# Side-chain changes in a nanobody against the DeSI-like protein At4g17486

A tyrosine stands between a glutamate and a proline in one loop of the target, offering both an aromatic ring and a polar hydroxyl. The site around it takes in neighboring loops, strands and one face of a helix. The target is the PPPDE domain of the DeSI-like protein At4g17486 from Arabidopsis thaliana, and the binder is a 118-residue nanobody (VHH).

Target sequence: TPVYLNVYDLTPVNNYLYWFGIGIFHSGIEAHNLEYCYGAHEYPTSGVYEVEPRNCPGFIFRRSVLLGTTSMSRSDFRSYMEKLSRKYHGDTYHLIAKNCNHFTEEVCLQLTGKPIPGWINRLARVGSFCNCLLPESI

Starting nanobody: EVQLVESGGGLVQAGGSLRLSCAASGFIVSRNPLGWYRQAPGKQRVVVASIDAFERTNYPDSVKGRFTISRDNAKNTVYLQMNSLKPEDTAVYYCAKLADAPIGLDHWGQGTQVTVSS

Predicted structure:
Amino acid sequence: TPVYLNVYDLTPVNNYLYWFGIGIFHSGIEAHNLEYCYGAHEYPTSGVYEVEPRNCPGFIFRRSVLLGTTSMSRSDFRSYMEKLSRKYHGDTYHLIAKNCNHFTEEVCLQLTGKPIPGWINRLARVGSFCNCLLPESI
Amino acid sequence: EVQLVESGGGLVQAGGSLRLSCAASGFIVSRNPLGWYRQAPGKQRVVVASIDAFERTNYPDSVKGRFTISRDNAKNTVYLQMNSLKPEDTAVYYCAKLADAPIGLDHWGQGTQVTVSS
């Protein structure tokens, strides 16, 4: 079963703070006609959510990248996601240190043994280098 | 085109109960983290219940044991059961689809007023 990384752009109505507007991509991981994403909220419950593939609300679909294949069934994939979601709380989301692309990279490593393409999270790495210039409120 | 419509608010005496409903459209309730928030006059909006895509719930201590979030996936509806209501629970209650990163709360309903009299 193919495993895809679905990459999204910011929407025109998403006036992100200075750091957000400099090109952080959103991504989700797709297998078995399910797509999982990680987002922020205020509680220690999971920030992992499920969408229809290539249709994450609030973002503009950019492209799909084939990551590899998996032998997991649909039910095994859902069970894996339930377990993984315990590590990705809504209140631990961080634009630089623990964003949606870190989540999709962990899944990619588990399913294929390889990281996601470096360009997808490159701007978060640049932001980490310049972290002393970012507002703490982000 | 995400829409959330709250209902079920009203006036209730202290110690009473209410069940709030939140009808959702434009997304699937069982696949998304959701929350109930309240805002008292002159105060900031605060979370009173959350549920994640895997049915795990969380509540602040001020309402734990009294409030219960649940959902009916067939009706695409989220509920807040409020028991043992106190005058300090008086507020406008909002249902929200919890925010996608990196934005704050993404979508809110119009709210439903809950008033608890002594």

All structures and binding outcomes here are computed predictions, and none comes from an experiment. Each variant is compared with its parent, the best design up to that point. Residues are numbered sequentially along each chain, not by an antibody scheme. Changes are always in the binder, whose three binding loops are CDR1, CDR2 and CDR3.

## 1. D100→L and P102→W

With D100→L and P102→W in CDR3, predicted affinity falls. The loop trades an acid and a rigid proline for two hydrophobic side chains. Neither parent nor variant can be placed reliably on the target, so contacts cannot explain the result.

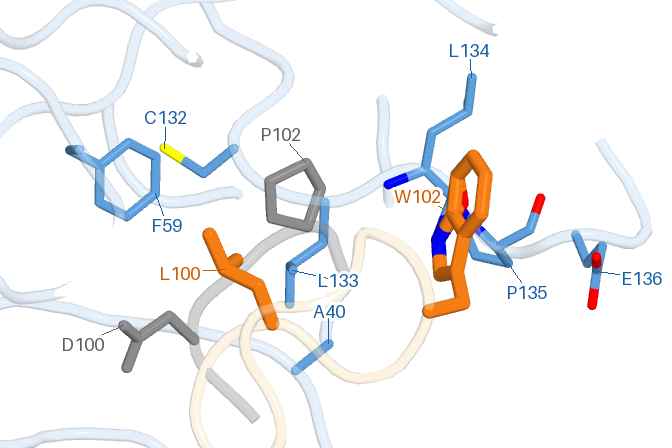
P102→W and D100→L near target A40, F59 and C132 to E136, with the old binder laid onto the new pose, old side chains in gray, new ones in orange and target residues in blue. Here and below, any dashes link polar atoms that lie close in one sampled model; the text counts only contacts that most of the models share.

## 2. R31→K and D100→I

Combining R31→K in CDR1 with D100→I in CDR3 is computed to be unfavorable. The first keeps a positive charge, while the second replaces a negative one with a branched hydrocarbon. There is still no dependable pose, and the two effects cannot be separated.

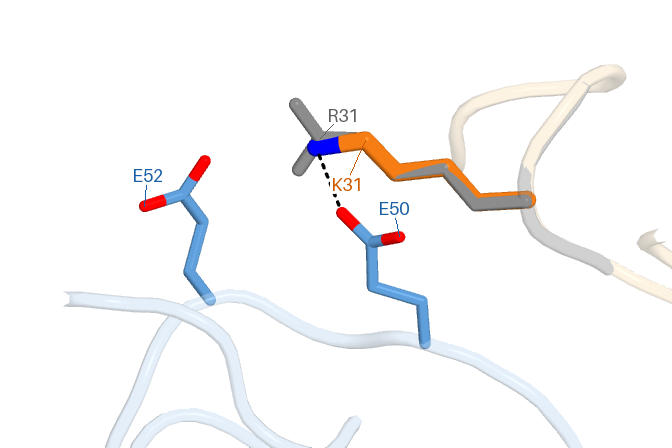
R31→K with target E50 and E52.

## 3. A99→W

The CDR3 change A99→W leaves predicted affinity about level. Unlike its parent, the variant takes a defined pose. The tryptophan lies against target H26, Y38, G39, A40, Y49, F59 and Y93, and hydrogen-bonds to Y49. These contacts bring no clear advantage, so the starting design remains the parent.

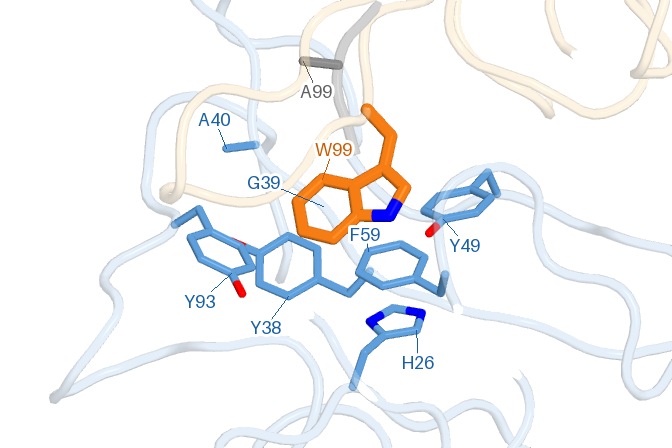
A99→W with target H26, Y38, Y49, F59 and Y93.

## 4. F54→V and T57→L

Predicted affinity falls when CDR2 takes F54→V and T57→L. One change removes an aromatic ring and the other a hydroxyl. Without a trustworthy pose for either design, the loss cannot be traced to any contact.

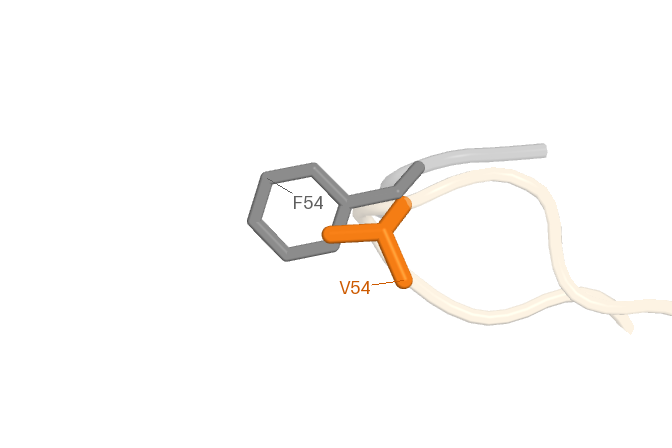
F54→V with the old binder laid onto the new pose and no target residue near enough to draw.

## 5. D52→S

D52→S in CDR2 is computed to be slightly favorable. Where the parent's placement is uncertain, this variant settles onto the target with its serine against target S46. A small, neutral side chain may fit beside that loop more easily than a carboxylate, which is costly to shield from water. This variant becomes the parent.

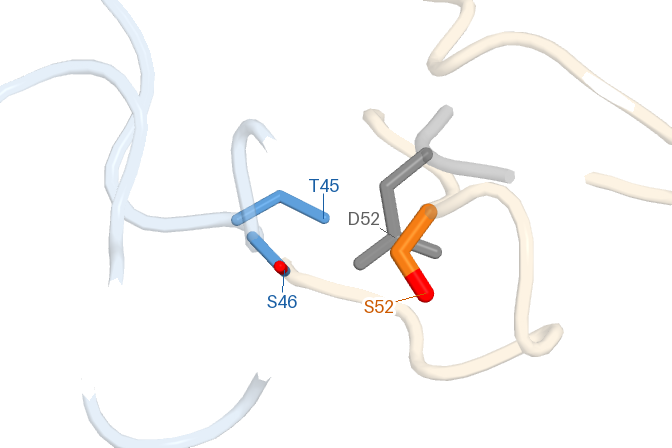
D52→S with target T45 and S46.

## 6. P33→Y and R56→W

After P33→Y in CDR1 and R56→W in CDR2, predicted affinity falls sharply. In the parent, the proline rests on target H41 and Y49, and the arginine lies against the like-charged target R86. The variant has no reliable pose. One or both new rings may be too bulky for the available space.

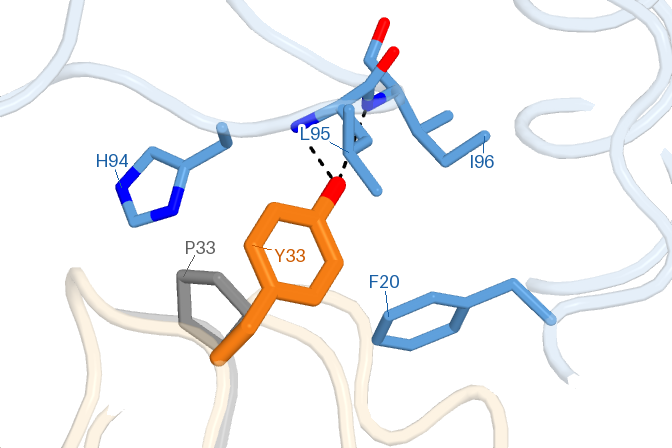
P33→Y with target F20, H94, L95 and I96, the old binder laid onto the new pose.

## 7. S52→Q and R56→Q

The CDR2 pair S52→Q and R56→Q is computed to be unfavorable. The parent touches target S46 through the serine and target R86 through the arginine, but the variant's placement is unresolved. Any relief from separating two positive charges seems to be outweighed, perhaps by the longer side chain at binder position 52.

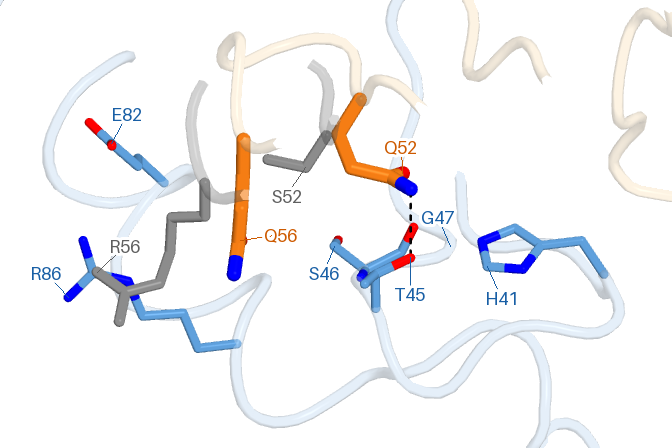
S52→Q and R56→Q with target H41, T45, S46, G47, E82 and R86.

## 8. S52→Y

S52→Y alone makes predicted affinity fall steeply. The serine's contact with target S46 gives way to a complex that cannot be modelled with confidence. Taken with aspartate and glutamine, tyrosine suggests that this CDR2 position has room only for a small residue.

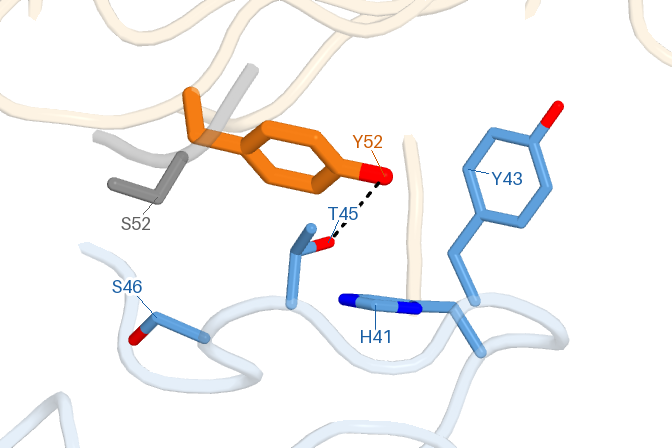
S52→Y with target H41, Y43, T45 and S46.

## 9. R56→G

R56→G in CDR2 is computed to be unfavorable. Glycine removes the positive charge beside target R86, but also the side chain that touches it, and the pose becomes uncertain. Added backbone flexibility may cost more than ending the repulsion saves. The parent still carries only D52→S.

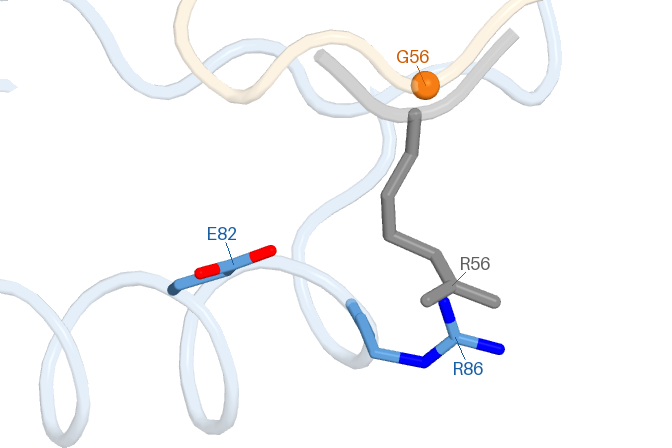
R56→G with target E82 and R86.

## 10. A53→I and L98→M

With A53→I in CDR2 and L98→M in CDR3, predicted affinity rises. Isoleucine keeps the alanine's backbone hydrogen bond to target R78 and adds contact with target strand residues V48, Y49 and E50. Where leucine touches target H41 and Y43, the more flexible methionine reaches G39, A40, H41 and Y49.

Elsewhere, binder R31 gains a salt bridge to target E50, the backbone of binder G35 hydrogen-bonds to target Y43, and binder Y37 hydrogen-bonds to target E42. Binder F54 loses contact with target Y36. Fuller nonpolar coverage of the strand plausibly helps, though neither change can be credited alone. Both are carried forward.

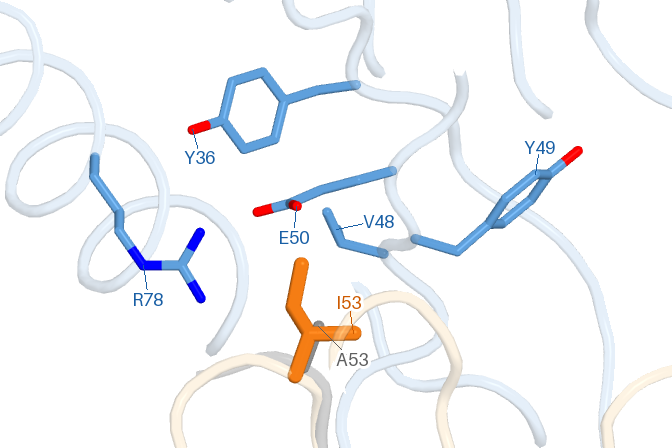
A53→I with target Y36, V48, Y49, E50 and R78.

## 11. M98→Y and P102→I

Together, M98→Y and P102→I in CDR3 are computed to be roughly neutral. Tyrosine keeps the methionine's contact with target H41 but exchanges G39, A40 and Y49 for E42 and Y43. Isoleucine keeps the proline's contact with target F59 and exchanges Y93 for L10 and L95. Binder D100 leaves target P57, meets G39 and hydrogen-bonds to H26 and Y49. The trades appear to cancel, and the parent is kept.

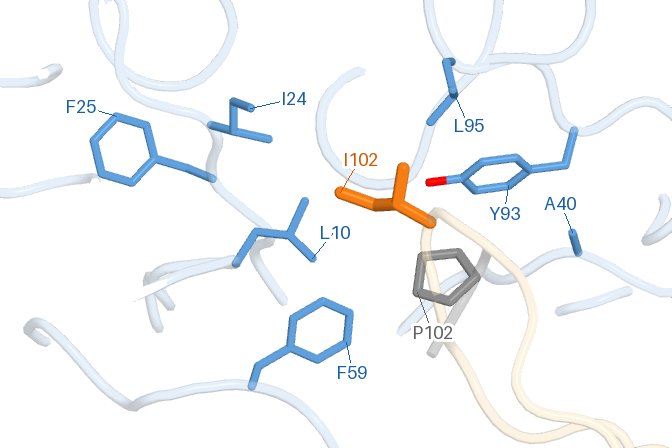
P102→I with target L10, F59, Y93 and L95.

## 12. S50→L and F54→V

The CDR2 changes S50→L and F54→V bring a large fall in predicted affinity. The parent's serine sits against target Y43 and T45, while its phenylalanine covers target V48 and helix residues R78, M81, E82 and S85. No convincing pose remains. Leucine may crowd the loop, valine may be too short to cover the helix, or both.

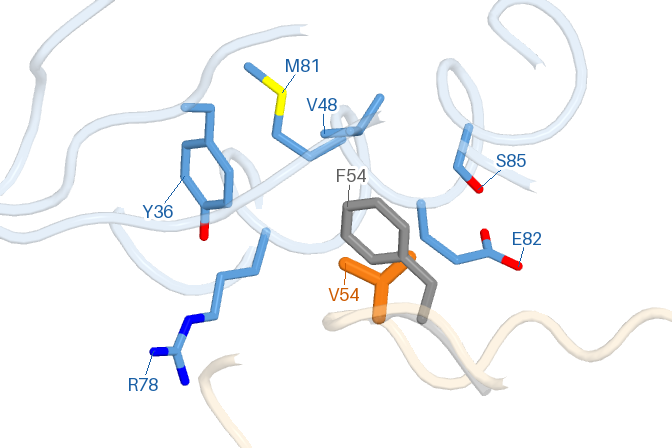
F54→V with target Y36, V48, R78, M81, E82 and S85.

## 13. D100→F

D100→F in CDR3 is computed to be unfavorable. Aspartate touches target P57, and phenylalanine adds Y49 and F59. Binder I53 and F54 also gain contact with target Y36, and binder R56 with target E82. However, the polar links from binder R31, G35 and Y37 to target E50, Y43 and E42, respectively, all disappear. The ring's extra packing may come at the expense of bonds elsewhere.

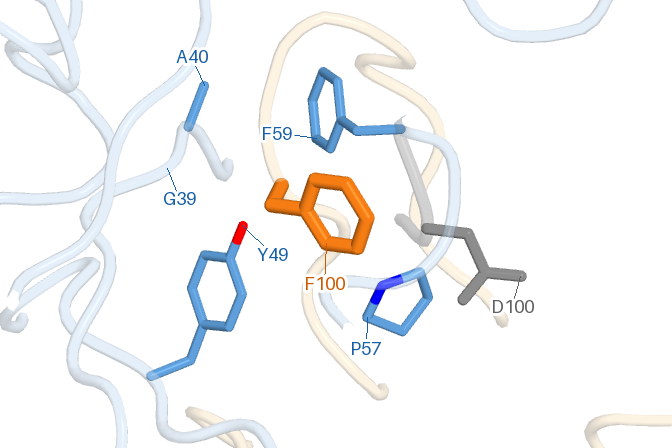
D100→F with target G39, A40, Y49, P57 and F59, the old binder laid onto the new pose.

## 14. M98→F and D100→S

With M98→F and D100→S in CDR3, predicted affinity hardly moves. Phenylalanine touches target H41 and Y43, giving up G39, A40 and Y49. Serine hydrogen-bonds to the backbone of target P57, which aspartate only rests against, and meets target Y49 through packing and a backbone hydrogen bond.

The backbone bond to target Y43 passes from binder G35 to binder W36, and binder V47 and I53 pick up target E42 and Y36, respectively. Binder R31 loses its salt bridge to target E50. Gains and losses seem balanced, and the parent stays.

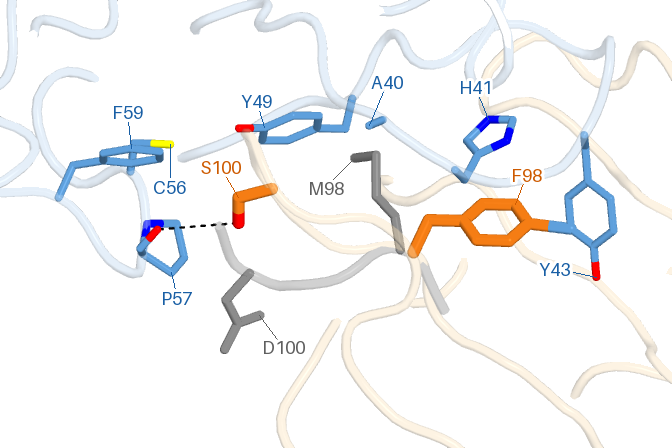
D100→S and M98→F with target H41, Y43, Y49, P57 and F59.

## 15. R56→E and A99→V

After R56→E in CDR2 and A99→V in CDR3, predicted affinity rises sharply. In this parent, the arginine forms a salt bridge with target E82 but also lies against the positive R86. Glutamate instead hydrogen-bonds to the backbone of target S46. Alanine has no consistent partner, whereas valine nestles among target G39, H41, G47 and Y49.

The pose shifts. Binder V47 meets target E42, and binder N58 touches target Y43 and hydrogen-bonds to the backbone of P44. The links from binder R31 to target E50 (the salt bridge), binder P33 to target H41 and binder G35 to target Y43 are lost. Filling a hollow lined by glycines and relieving charge repulsion may both contribute, but their shares are unknown. This variant becomes the parent.

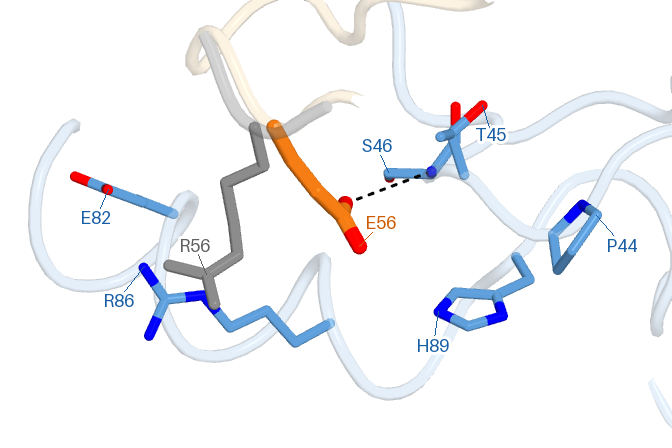
R56→E with target P44, T45, S46, E82, R86 and H89.

## 16. N58→E and V99→I

Pairing N58→E in CDR2 with V99→I in CDR3 is computed to make little difference. Glutamate gives up the hydrogen bond to target P44 and lies along Y43, P44 and T45. Isoleucine touches the same residues as valine, suggesting room for an extra carbon. Binder S50 gains target Y43, binder P33 loses target G47, and binder R31 approaches the like-charged target R74. Neither change is kept.

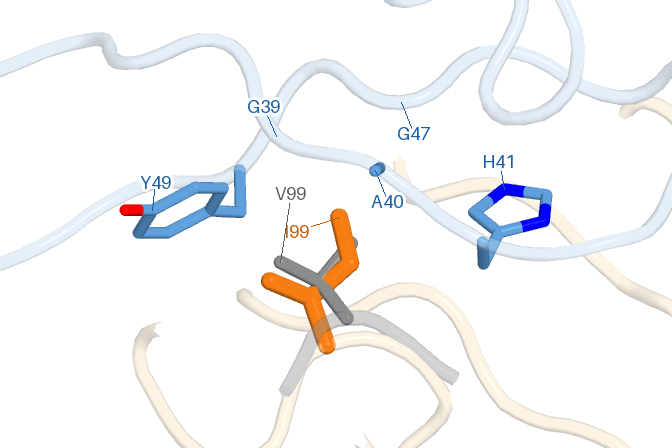
V99→I with target G39, A40, H41, G47 and Y49.

## 17. F54→V and N58→R

F54→V with N58→R, both in CDR2, is computed to be strongly unfavorable. Valine retains only target E82, losing the ring's contacts with V48, R78, M81 and S85. Arginine preserves the asparagine's contacts and adds packing against target P44 and T45.

Binder Y37 lets go of target E42, and binder I53 trades target E50 for Y36. Binder R31 regains its salt bridge to target E50, and binder P33 meets target V48. The uncovered helix is the likelier cause, since every variant containing F54→V fares worse, although none tests it alone.

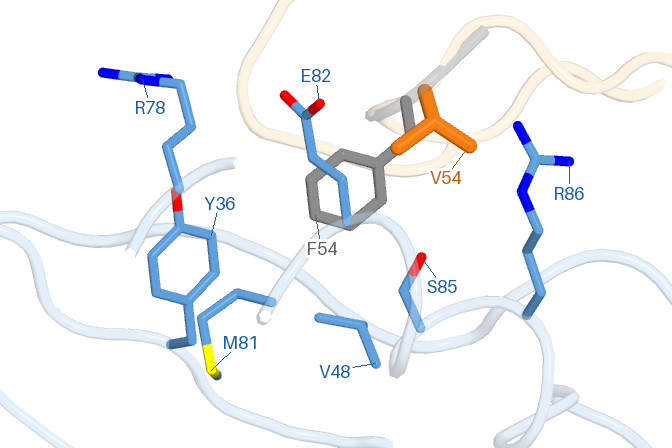
F54→V with target V48, R78, M81, E82, S85 and R86.

## 18. P33→W and Y59→V

With P33→W in CDR1 and Y59→V in CDR2, predicted affinity falls far below the parent's. The parent's proline fits against target G47 and Y49, and its tyrosine makes a backbone hydrogen bond to target Y43. The variant finds no well-defined placement. Valine could in principle keep a backbone bond, so crowding by tryptophan is a plausible but unproven explanation.

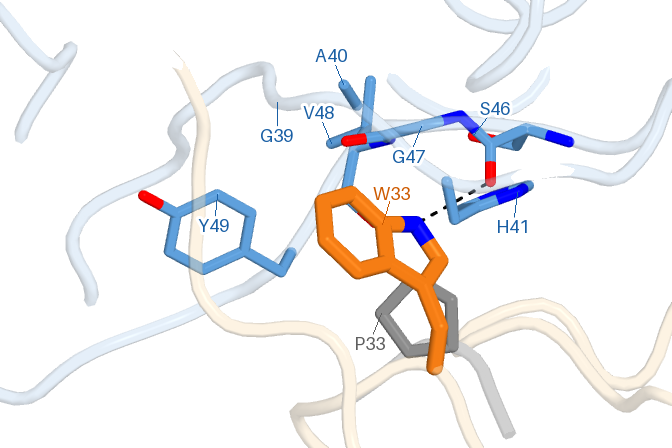
P33→W with target H41, S46, G47, V48 and Y49.

## The resulting design and what the target asks of a binder

The best design overall is variant 15, which carries D52→S, A53→I, R56→E, L98→M and A99→V. Its predicted affinity is far above that of the start, and its interface is modelled with confidence.

Final nanobody: EVQLVESGGGLVQAGGSLRLSCAASGFIVSRNPLGWYRQAPGKQRVVVASISIFEETNYPDSVKGRFTISRDNAKNTVYLQMNSLKPEDTAVYYCAKMVDAPIGLDHWGQGTQVTVSS

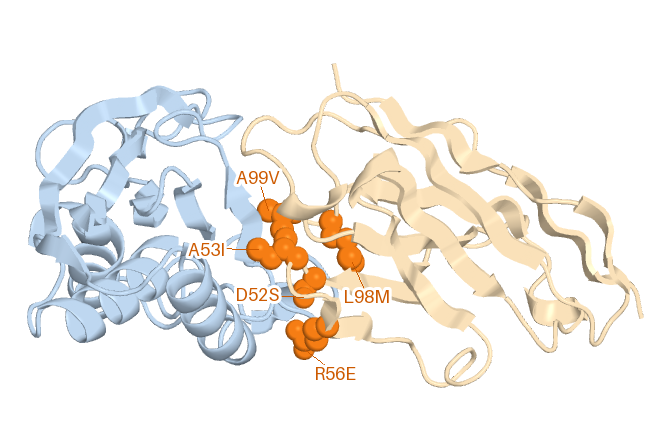
The whole final complex, with the target in pale blue, the binder in pale orange and the side chains that differ from the start as orange spheres.

The predictions favor hydrophobic cover over the target's strand and helix. Binder I53 lies along target V48 to E50, and the aromatic ring of binder F54 spans the helix face around target M81. In CDR3, valine or isoleucine at position 99 fits beside target H41 and Y49. Binder positions 98 and 102, next to target H41 and F59 respectively, appear to tolerate other largely nonpolar side chains.

Along the target loop from E42 to S46, the predictions favor polar partners. These are small serines at binder positions 50 and 52, glutamate at 56, and hydrogen bonds from binder Y37, N58 and the backbone of Y59. In CDR1, a compact P33 rests on target G47 and Y49, while binder R31 pairs backbones with target E50 and forms a salt bridge with target E52.

The predictions disfavor bulk at binder position 52, glycine at 56 and large hydrophobic residues at 100. They also argue against aromatic rings at 33, leucine at 50 and valine at 54, although that evidence comes only from paired changes.